# Mutating an antibody Fv against bleomycin resistance protein

The target is bleomycin resistance protein from Pseudomonadota: MNEQRWNALVPEFSVTDFGRSLAFYTNILGFSIQHQRTEPDFAYLDLEGAQIMLEQLSGNSWATGDMTPPLGRGVNFQIEISDLQPILQRLKAVQHPLFSEPEDEWYETEDSLSGQREFLVVDPDGYLLRFCQFLGEKPLES

The starting Fv, numbered sequentially along its heavy (HC) and light (LC) chains: VH: EVQLVESGGGLVQPGGSLRLSCAASGFTFGDSTMHWVRQAPGKGLEWVASINVKYGTTYYADSVKGRFTISADTSKNTAYLQMNSLRAEDTAVYYCARYDYSRYLDYWGQGTLVTVSS VL: DIQMTQSPSSLSASVGDRVTITCRASQSIEYLLAWYQQKPGKAPKLLIYSADNLESGVPSRFSGSRSGTDFTLTISSLQPEDFATYYCQQGFDLPRTFGQGTKVEIK

This is the structural model for those sequences.
């Protein structure tokens, strides 16, 4: 038996143009292709353990309603990665706008403050992605 | 298959204005990023401006910022360069080109000459 | 802004010679560099993308390579039709920047 370590939950995005979305996720966002098919057009992607599937929207897709863009209304996807700057640089290079500019936030945990840097970007079909980078922990004032 | 055709060049006095057009065919214009690059007579290539057509985001070289405006009309598959307050140093052949992330400027038009002279 | 320093500015070579043109980026641009060929009176034509990939229809005598921020275009055996000016261009950041160009003349 060939066992693969897939995440227990992996969202699948129906996309209006598979080639465009695959290029965006791999070339700009930096995802790697773990598995790909051409009939139907489909890819299983990984970025530092975050996993997403892309599939070409067709008449045979499992659609629960109208598939008019923007897609993914009512959800967003938080993706923790080690460094946001390479993605931010590549988005700038192709003039792809951000949904929200990078911001740092420090929040209290039991014994410390935890830091997170986050920006938001919408993919070509409207799927909202929240890229975050852990900034580390620092002690509370005492 | 992919074709880019510039037009609108000509002779203009300093301080004048021109609008260049780049008519595109053979690809999905609305998903593209379009660039203008110019070349003064006997000189090298200088990037001028670019637009992501889908999102309308624009960038300009410092030498033209505030004077030139790049735009696109998806209903006509055409990119534009509005050039105001023209100077002698703007004299050049102006090319439009399609940008691809991996191939950069993979298709170029034939160019249109702009001459800024008294 | 990322500056692209191209050398030499011109060269003369004989048919059959090996020709090397270099381009140095002022900072890291990863592999995001293209080479263009421009013949007199014509628009530039893409030769090489992503530092070392030949564009379709480009003869195999052309090749590209990278060492850090130094990039090289090589013509292994110069042909008469290779008389042109060559430009590098970084695709990493805005503003887009080109090298100054290298004019190749056939002796």
């Amino acid at each position: 038996m060939n066992e693969q370590r897939w995440n227990a939950l992996v969202p699948e995005f129906s996309v209006t143009d598979f080639g465009r979305s695959l290029a965006f996720y791999t070339n700009i966002l930096g995802f790697s292709i773990q598995h790909q098919r051409t009939e139907p057009d489909f890819a299983y992607l990984d970025l530092e353990g975050a996993q997403i599937m892309l599939e070409q929207l067709s008449g045979n897709s499992w659609a629960t309603g109208d598939m008019t863009p923007p897609l993914g209304r009512g959800v967003n996807f938080q993706i923790e990665i080690s460094d946001l700057q390479p993605i931010l640089q590549r988005l700038k290079a192709v003039q792809h706008p951000l949904f929200s500019e990078p911001e740092d936030e420090w929040y209290e945990t039991e014994d410390s403050l935890s830091g997170q840097r986050e920006f938001l970007v919408v993919d070509p079909d409207g799927y909202l992605l929240r890229f975050c980078q852990f900034l580390g922990e620092k002690p509370l004032e005492s | 298959e992919v074709q880019l055709v510039e037009s609108g060049g000509g002779l203009v006095q300093p301080g004048g204005s021109l609008r260049l057009s780049c008519a595109a065919s053979g690809f999905t214009f609305g998903d593209s990023t379009m660039h203008w690059v110019r070349q003064a007579p006997g000189k090298g290539l200088e990037w001028v401006a670019s637009i992501n057509v889908k999102y309308g985001t624009t960038y300009y070289a410092d030498s033209v910022k505030g004077r030139f405006t790049i735009s696109a009309d998806t209903s006509k598959n055409t990119a534009y360069l509005q050039m105001n307050s023209l100077r002698a140093e703007d004299t050049a052949v102006y090319y439009c080109a399609r940008y691809d992330y991996s191939r950069y400027l993979d298709y170029w038009g034939q160019g249109t000459l702009v001459t800024v002279s008294s | 802004d990322i500056q692209m320093t191209q050398s030499p500015s011109s060269l003369s070579a004989s048919v059959g010679d090996r020709v090397t043109i270099t381009c140095r980026a002022s900072q890291s641009i990863e592999y995001l560099l293209a080479w263009y060929q421009q013949k007199p009176g014509k628009a530039p034509k893409l030769l090489i993308y992503s530092a070392d990939n030949l564009e379709s229809g480009v003869p195999s005598r052309f090749s590209g390579s990278r060492s850090g921020t130094d990039f090289t275009l090589t013509i292994s055996s110069l042909q008469p039709e290779d008389f042109a000016t060559y430009y590098c261009q970084q695709g990493f950041d805005l503003p887009r920047t080109f090298g100054q160009g290298t004019k190749v003349e056939i002796k």

All structures and binding outcomes here are computed predictions, not measurements.

## HC T57N

Is HC T57N likely to harm binding? Prediction: Yes, severely.

In CDR-H2, Thr57 hydrogen-bonds with the target's loop residue Gln95 and rests against Pro97. With asparagine, no reliable complex emerges, suggesting that threonine's compact, branched shape matters. The starting design remains the incumbent.

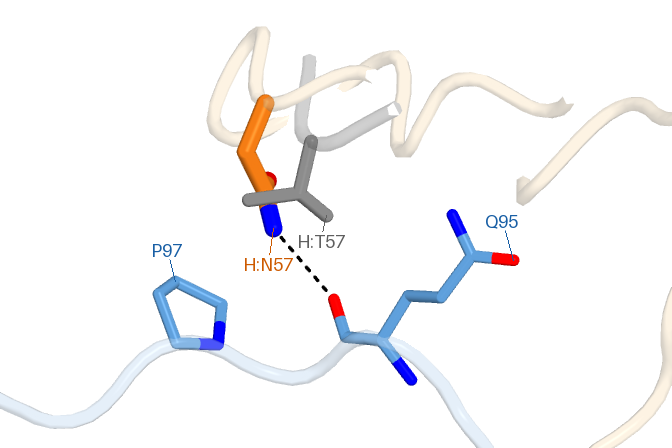
HC T57N beside target Gln95 and Pro97, with the old side chain gray, the new one orange and target residues blue. These views use one predicted model apiece and draw its polar contacts as dashes; the text follows the consensus of the predictions, so the two can differ.

## HC Y101F

Does HC Y101F bind more strongly? Prediction: Yes, it appears to.

Tyr101 in CDR-H3 lies against the target's helical residues Ile28 and Val94. Phenylalanine keeps both and also reaches Asn27 and Arg90, while LC Leu94 gains contact with target Lys92. Losing the hydroxyl probably lets the ring settle into this partly hydrophobic patch. This mutant becomes the incumbent.

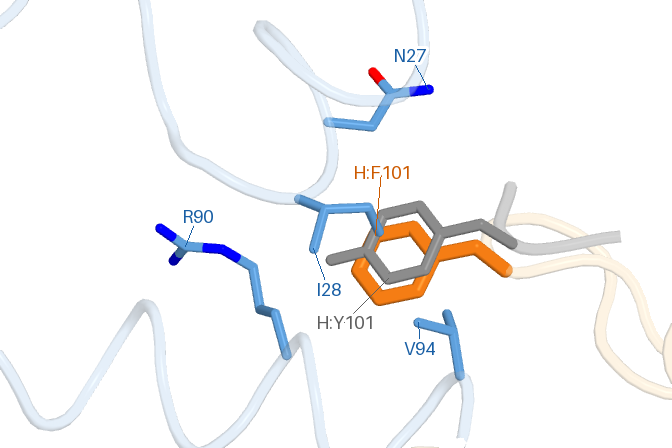
HC Y101F with target Asn27, Ile28, Arg90 and Val94.

## HC D31Y

Should we prioritize HC D31Y? Prediction: No, binding falls sharply.

Asp31 in CDR-H1 forms a salt bridge with target Arg20, though it also sits near the like-charged Asp17. Tyrosine removes both interactions and leaves the docking uncertain, so the salt bridge probably outweighs the repulsion.

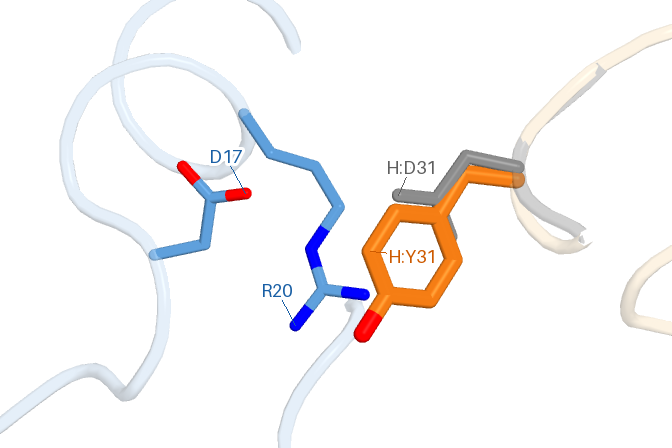
HC D31Y with target Asp17 and Arg20.

## LC L94N

Does LC L94N bind more tightly or more loosely than the incumbent? Prediction: Far more loosely.

Leu94 in CDR-L3 nestles against target Lys92 and Gln95. Both have polar tips, but their hydrocarbon stems can suit a greasy neighbor. Polar asparagine likely fits that role poorly, and the mutant has no dependable binding mode.

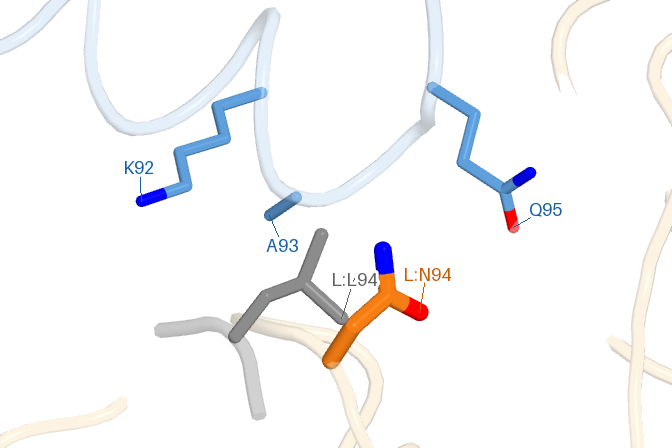
LC L94N with target Lys92, Ala93 and Gln95.

## HC S50D

Gain, loss or no change from HC S50D? Prediction: A large loss.

Ser50 in CDR-H2 hydrogen-bonds to target Gln95. With aspartate, the Fv cannot be placed with confidence, perhaps because a larger, charged group is hard to accommodate there.

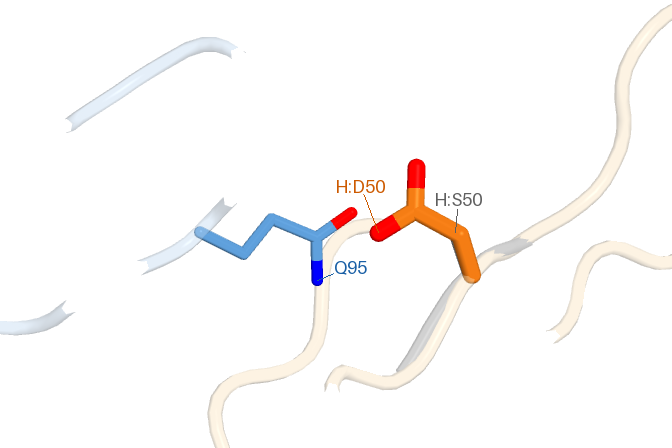
HC S50D, overlaid on the earlier design's pose, with target Gln95.

## LC L32K + E55Q

Is LC L32K + E55Q likely to harm binding? Prediction: No, it likely helps.

Neither Leu32 (CDR-L1) nor Glu55 (CDR-L2) touches the target consistently. The new Lys32 just grazes target Arg90, and Gln55 stays clear. Elsewhere, LC Leu94 gains a backbone hydrogen bond with target Lys92, and HC Tyr99 loses contact with target Val94. These shifts do not clearly explain the gain or say which mutation is responsible. The pair joins the incumbent.

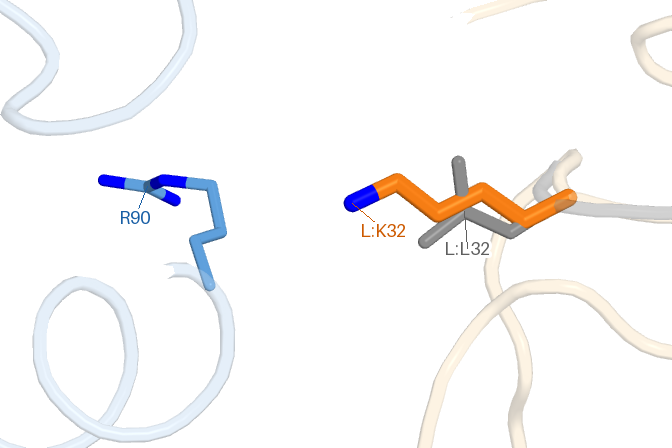
LC L32K with target Arg90.

## LC D93S

Does LC D93S bind more strongly? Prediction: No, it appears much weaker.

Asp93 in CDR-L3 forms a salt bridge with Lys92 and a hydrogen bond with Gln89, both on a target helix. Serine is shorter and neutral, and no convincing complex results. The lost charge pair is a likely cause.

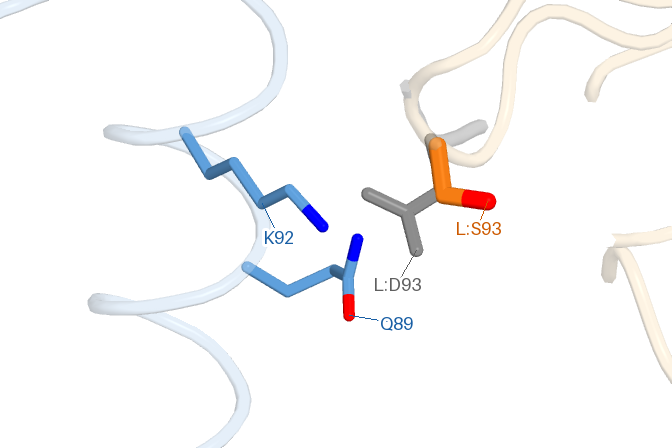
LC D93S, overlaid on the earlier design's pose, with target Gln89 and Lys92.

## HC H35Y + F101A

Should we prioritize HC H35Y + F101A? Prediction: No, binding drops steeply.

His35 in CDR-H1 only brushes target Gln95, whereas Phe101 covers the patch around target Ile28 and Val94. The mutant has no trustworthy docking. Alanine may leave a gap, or tyrosine may crowd Gln95; the two effects cannot be separated.

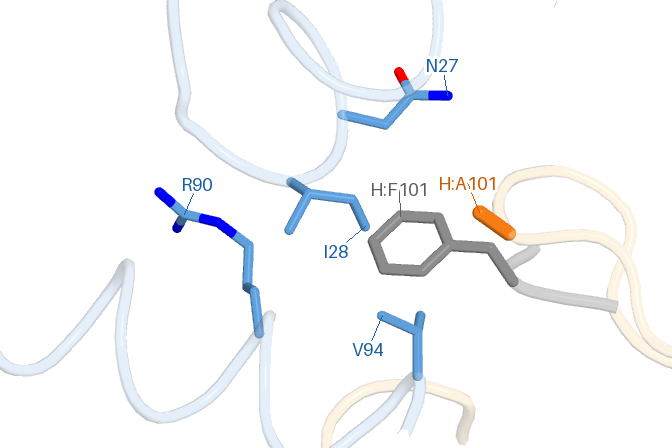
HC F101A with target Asn27, Ile28, Arg90 and Val94.

## HC K54D + LC F92Y

Tighter or looser with HC K54D + LC F92Y? Prediction: Much looser.

Lys54 in CDR-H2 leans on target Pro124, close to the like-charged Arg20. Aspartate looks complementary, yet it hardly reaches Arg20 and gives up Pro124. In CDR-L3, Tyr92 keeps phenylalanine's contact with target Gln89 and adds a backbone hydrogen bond. HC Asn52 and Tyr99 also gain contacts, with target Gln95 and Val94 respectively. Losing Pro124 may matter, but the contacts do not account for so large a drop.

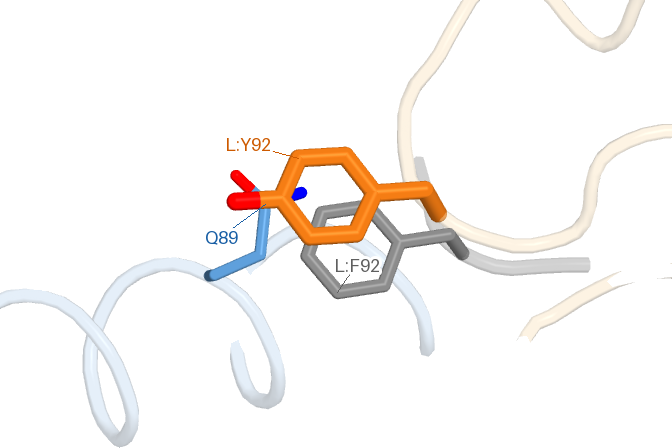
LC F92Y with target Gln89.

## HC Y55W

Gain, loss or no change from HC Y55W? Prediction: Essentially no change.

Tyr55 in CDR-H2 sits against the target's loop residues His96 and Pro97. Tryptophan keeps both, hydrogen-bonds to His96 and extends to Val122 on a strand. Either ring seems adequate, and the incumbent keeps tyrosine.

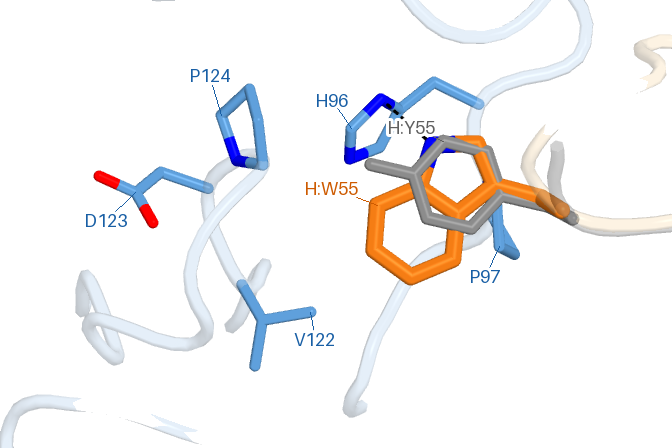
HC Y55W with target His96, Pro97, Val122, Asp123 and Pro124.

## LC Q55E

Is LC Q55E likely to harm binding? Prediction: No, it is likely beneficial.

This restores the original glutamate, which, like glutamine, makes no lasting target contact. HC Lys54 gains a hydrogen bond to the backbone of target Pro124, but any link is indirect. The reversion enters the incumbent, and implies that L32K drove the earlier pair's gain.

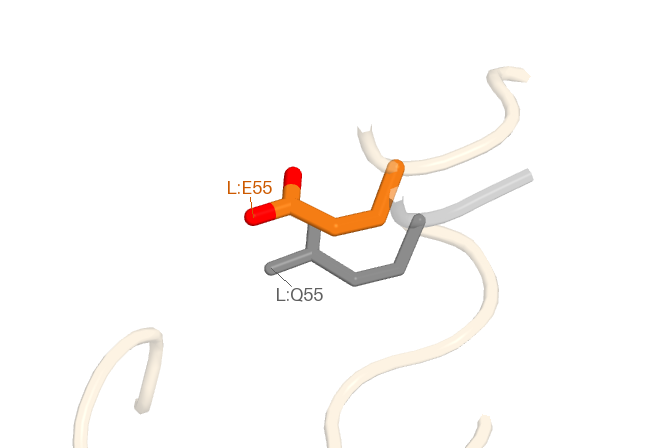
LC Q55E, with no target residue near enough to draw.

## LC L94Q

Does LC L94Q bind more strongly? Prediction: No, it appears far weaker.

Glutamine still touches target Lys92 but trades leucine's packing against Gln95 for a hydrogen bond. Together with the asparagine result, this suggests the site prefers a nonpolar side chain.

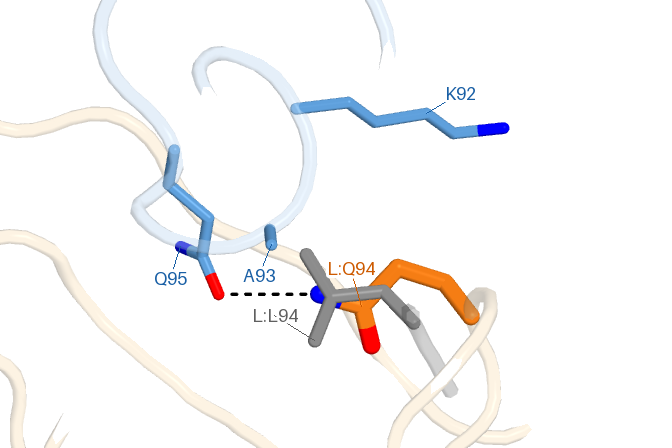
LC L94Q with target Lys92, Ala93 and Gln95.

## HC D31E

Should we prioritize HC D31E? Prediction: No particular reason; binding is about the same.

Glutamate preserves the salt bridge to target Arg20, lies against that residue and avoids the close approach to Asp17. Meanwhile, LC Asp93 shifts its packing from target Lys92 to Gln89, adding a hydrogen bond there. Given tyrosine's result, charge seems to matter more than length at HC position 31. Asp31 stays.

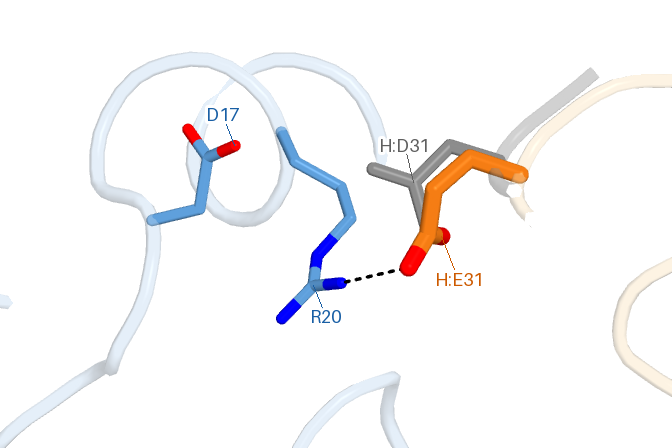
HC D31E with target Asp17 and Arg20.

## HC N52Q + LC L94Y

Tighter or looser with HC N52Q + LC L94Y? Prediction: Far looser.

Asn52 in CDR-H2 hydrogen-bonds to the backbone of target Val94 and, like LC Leu94, presses against Gln95. Both replacements are larger, and no reliable complex is found. Crowding around Gln95 is plausible, from either mutation or both.

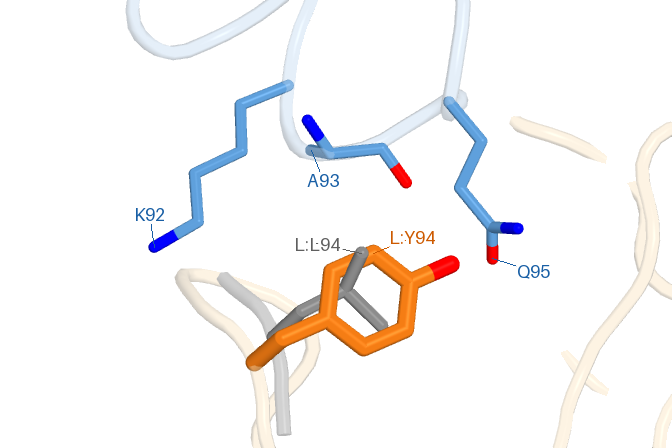
LC L94Y, overlaid on the earlier design's pose, with target Lys92, Ala93 and Gln95.

## HC Y59R + LC F92Y

Gain, loss or no change from HC Y59R + LC F92Y? Prediction: A large loss.

Tyr59 in CDR-H2 lies across target Lys92 and Gln95, while LC Phe92 contacts target Gln89 through packing and a backbone hydrogen bond. The mutant's placement is uncertain. Arginine might repel Lys92, but F92Y also appears in another strongly unfavorable pair and is never tested alone, so the cause stays open.

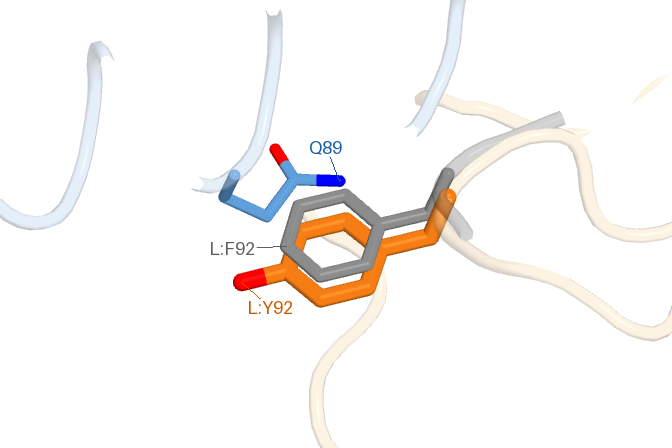
LC F92Y, overlaid on the earlier design's pose, with target Gln89.

## The final design

The best design carries HC Y101F + LC L32K and is predicted to bind far better than the start, with a confidently modelled interface: VH: EVQLVESGGGLVQPGGSLRLSCAASGFTFGDSTMHWVRQAPGKGLEWVASINVKYGTTYYADSVKGRFTISADTSKNTAYLQMNSLRAEDTAVYYCARYDFSRYLDYWGQGTLVTVSS VL: DIQMTQSPSSLSASVGDRVTITCRASQSIEYKLAWYQQKPGKAPKLLIYSADNLESGVPSRFSGSRSGTDFTLTISSLQPEDFATYYCQQGFDLPRTFGQGTKVEIK

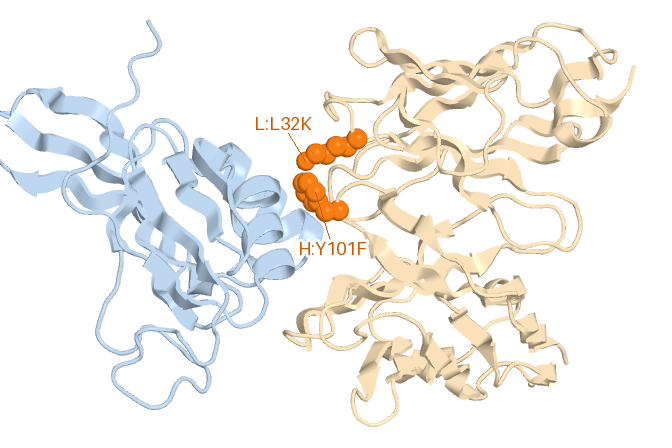
The final complex, with the target pale blue, the binder pale orange and side chains that differ from the start as orange spheres.

## What this target wants

The predictions center on the target's Gln89–Pro97 stretch. Around Gln95, they favor compact hydrogen-bonding residues (HC Ser50, Asn52 and Thr57), flanked by HC Tyr59 and nonpolar LC Leu94. LC Arg96, never mutated, hydrogen-bonds to the backbone of target Ala93.

They also favor phenylalanine at HC 101 against target Ile28 and Val94, tyrosine or tryptophan at HC 55, and acids at HC 31 and LC 93 facing target Arg20 and Lys92. LC Lys32 and Glu55 are preferred for less obvious reasons, and HC Lys54 and LC Phe92 are safest left alone.

The predictions argue against breaking either salt bridge, putting a polar amide at LC 94, or enlarging the small residues around target Gln95. Extra contacts alone do not guarantee better predicted binding.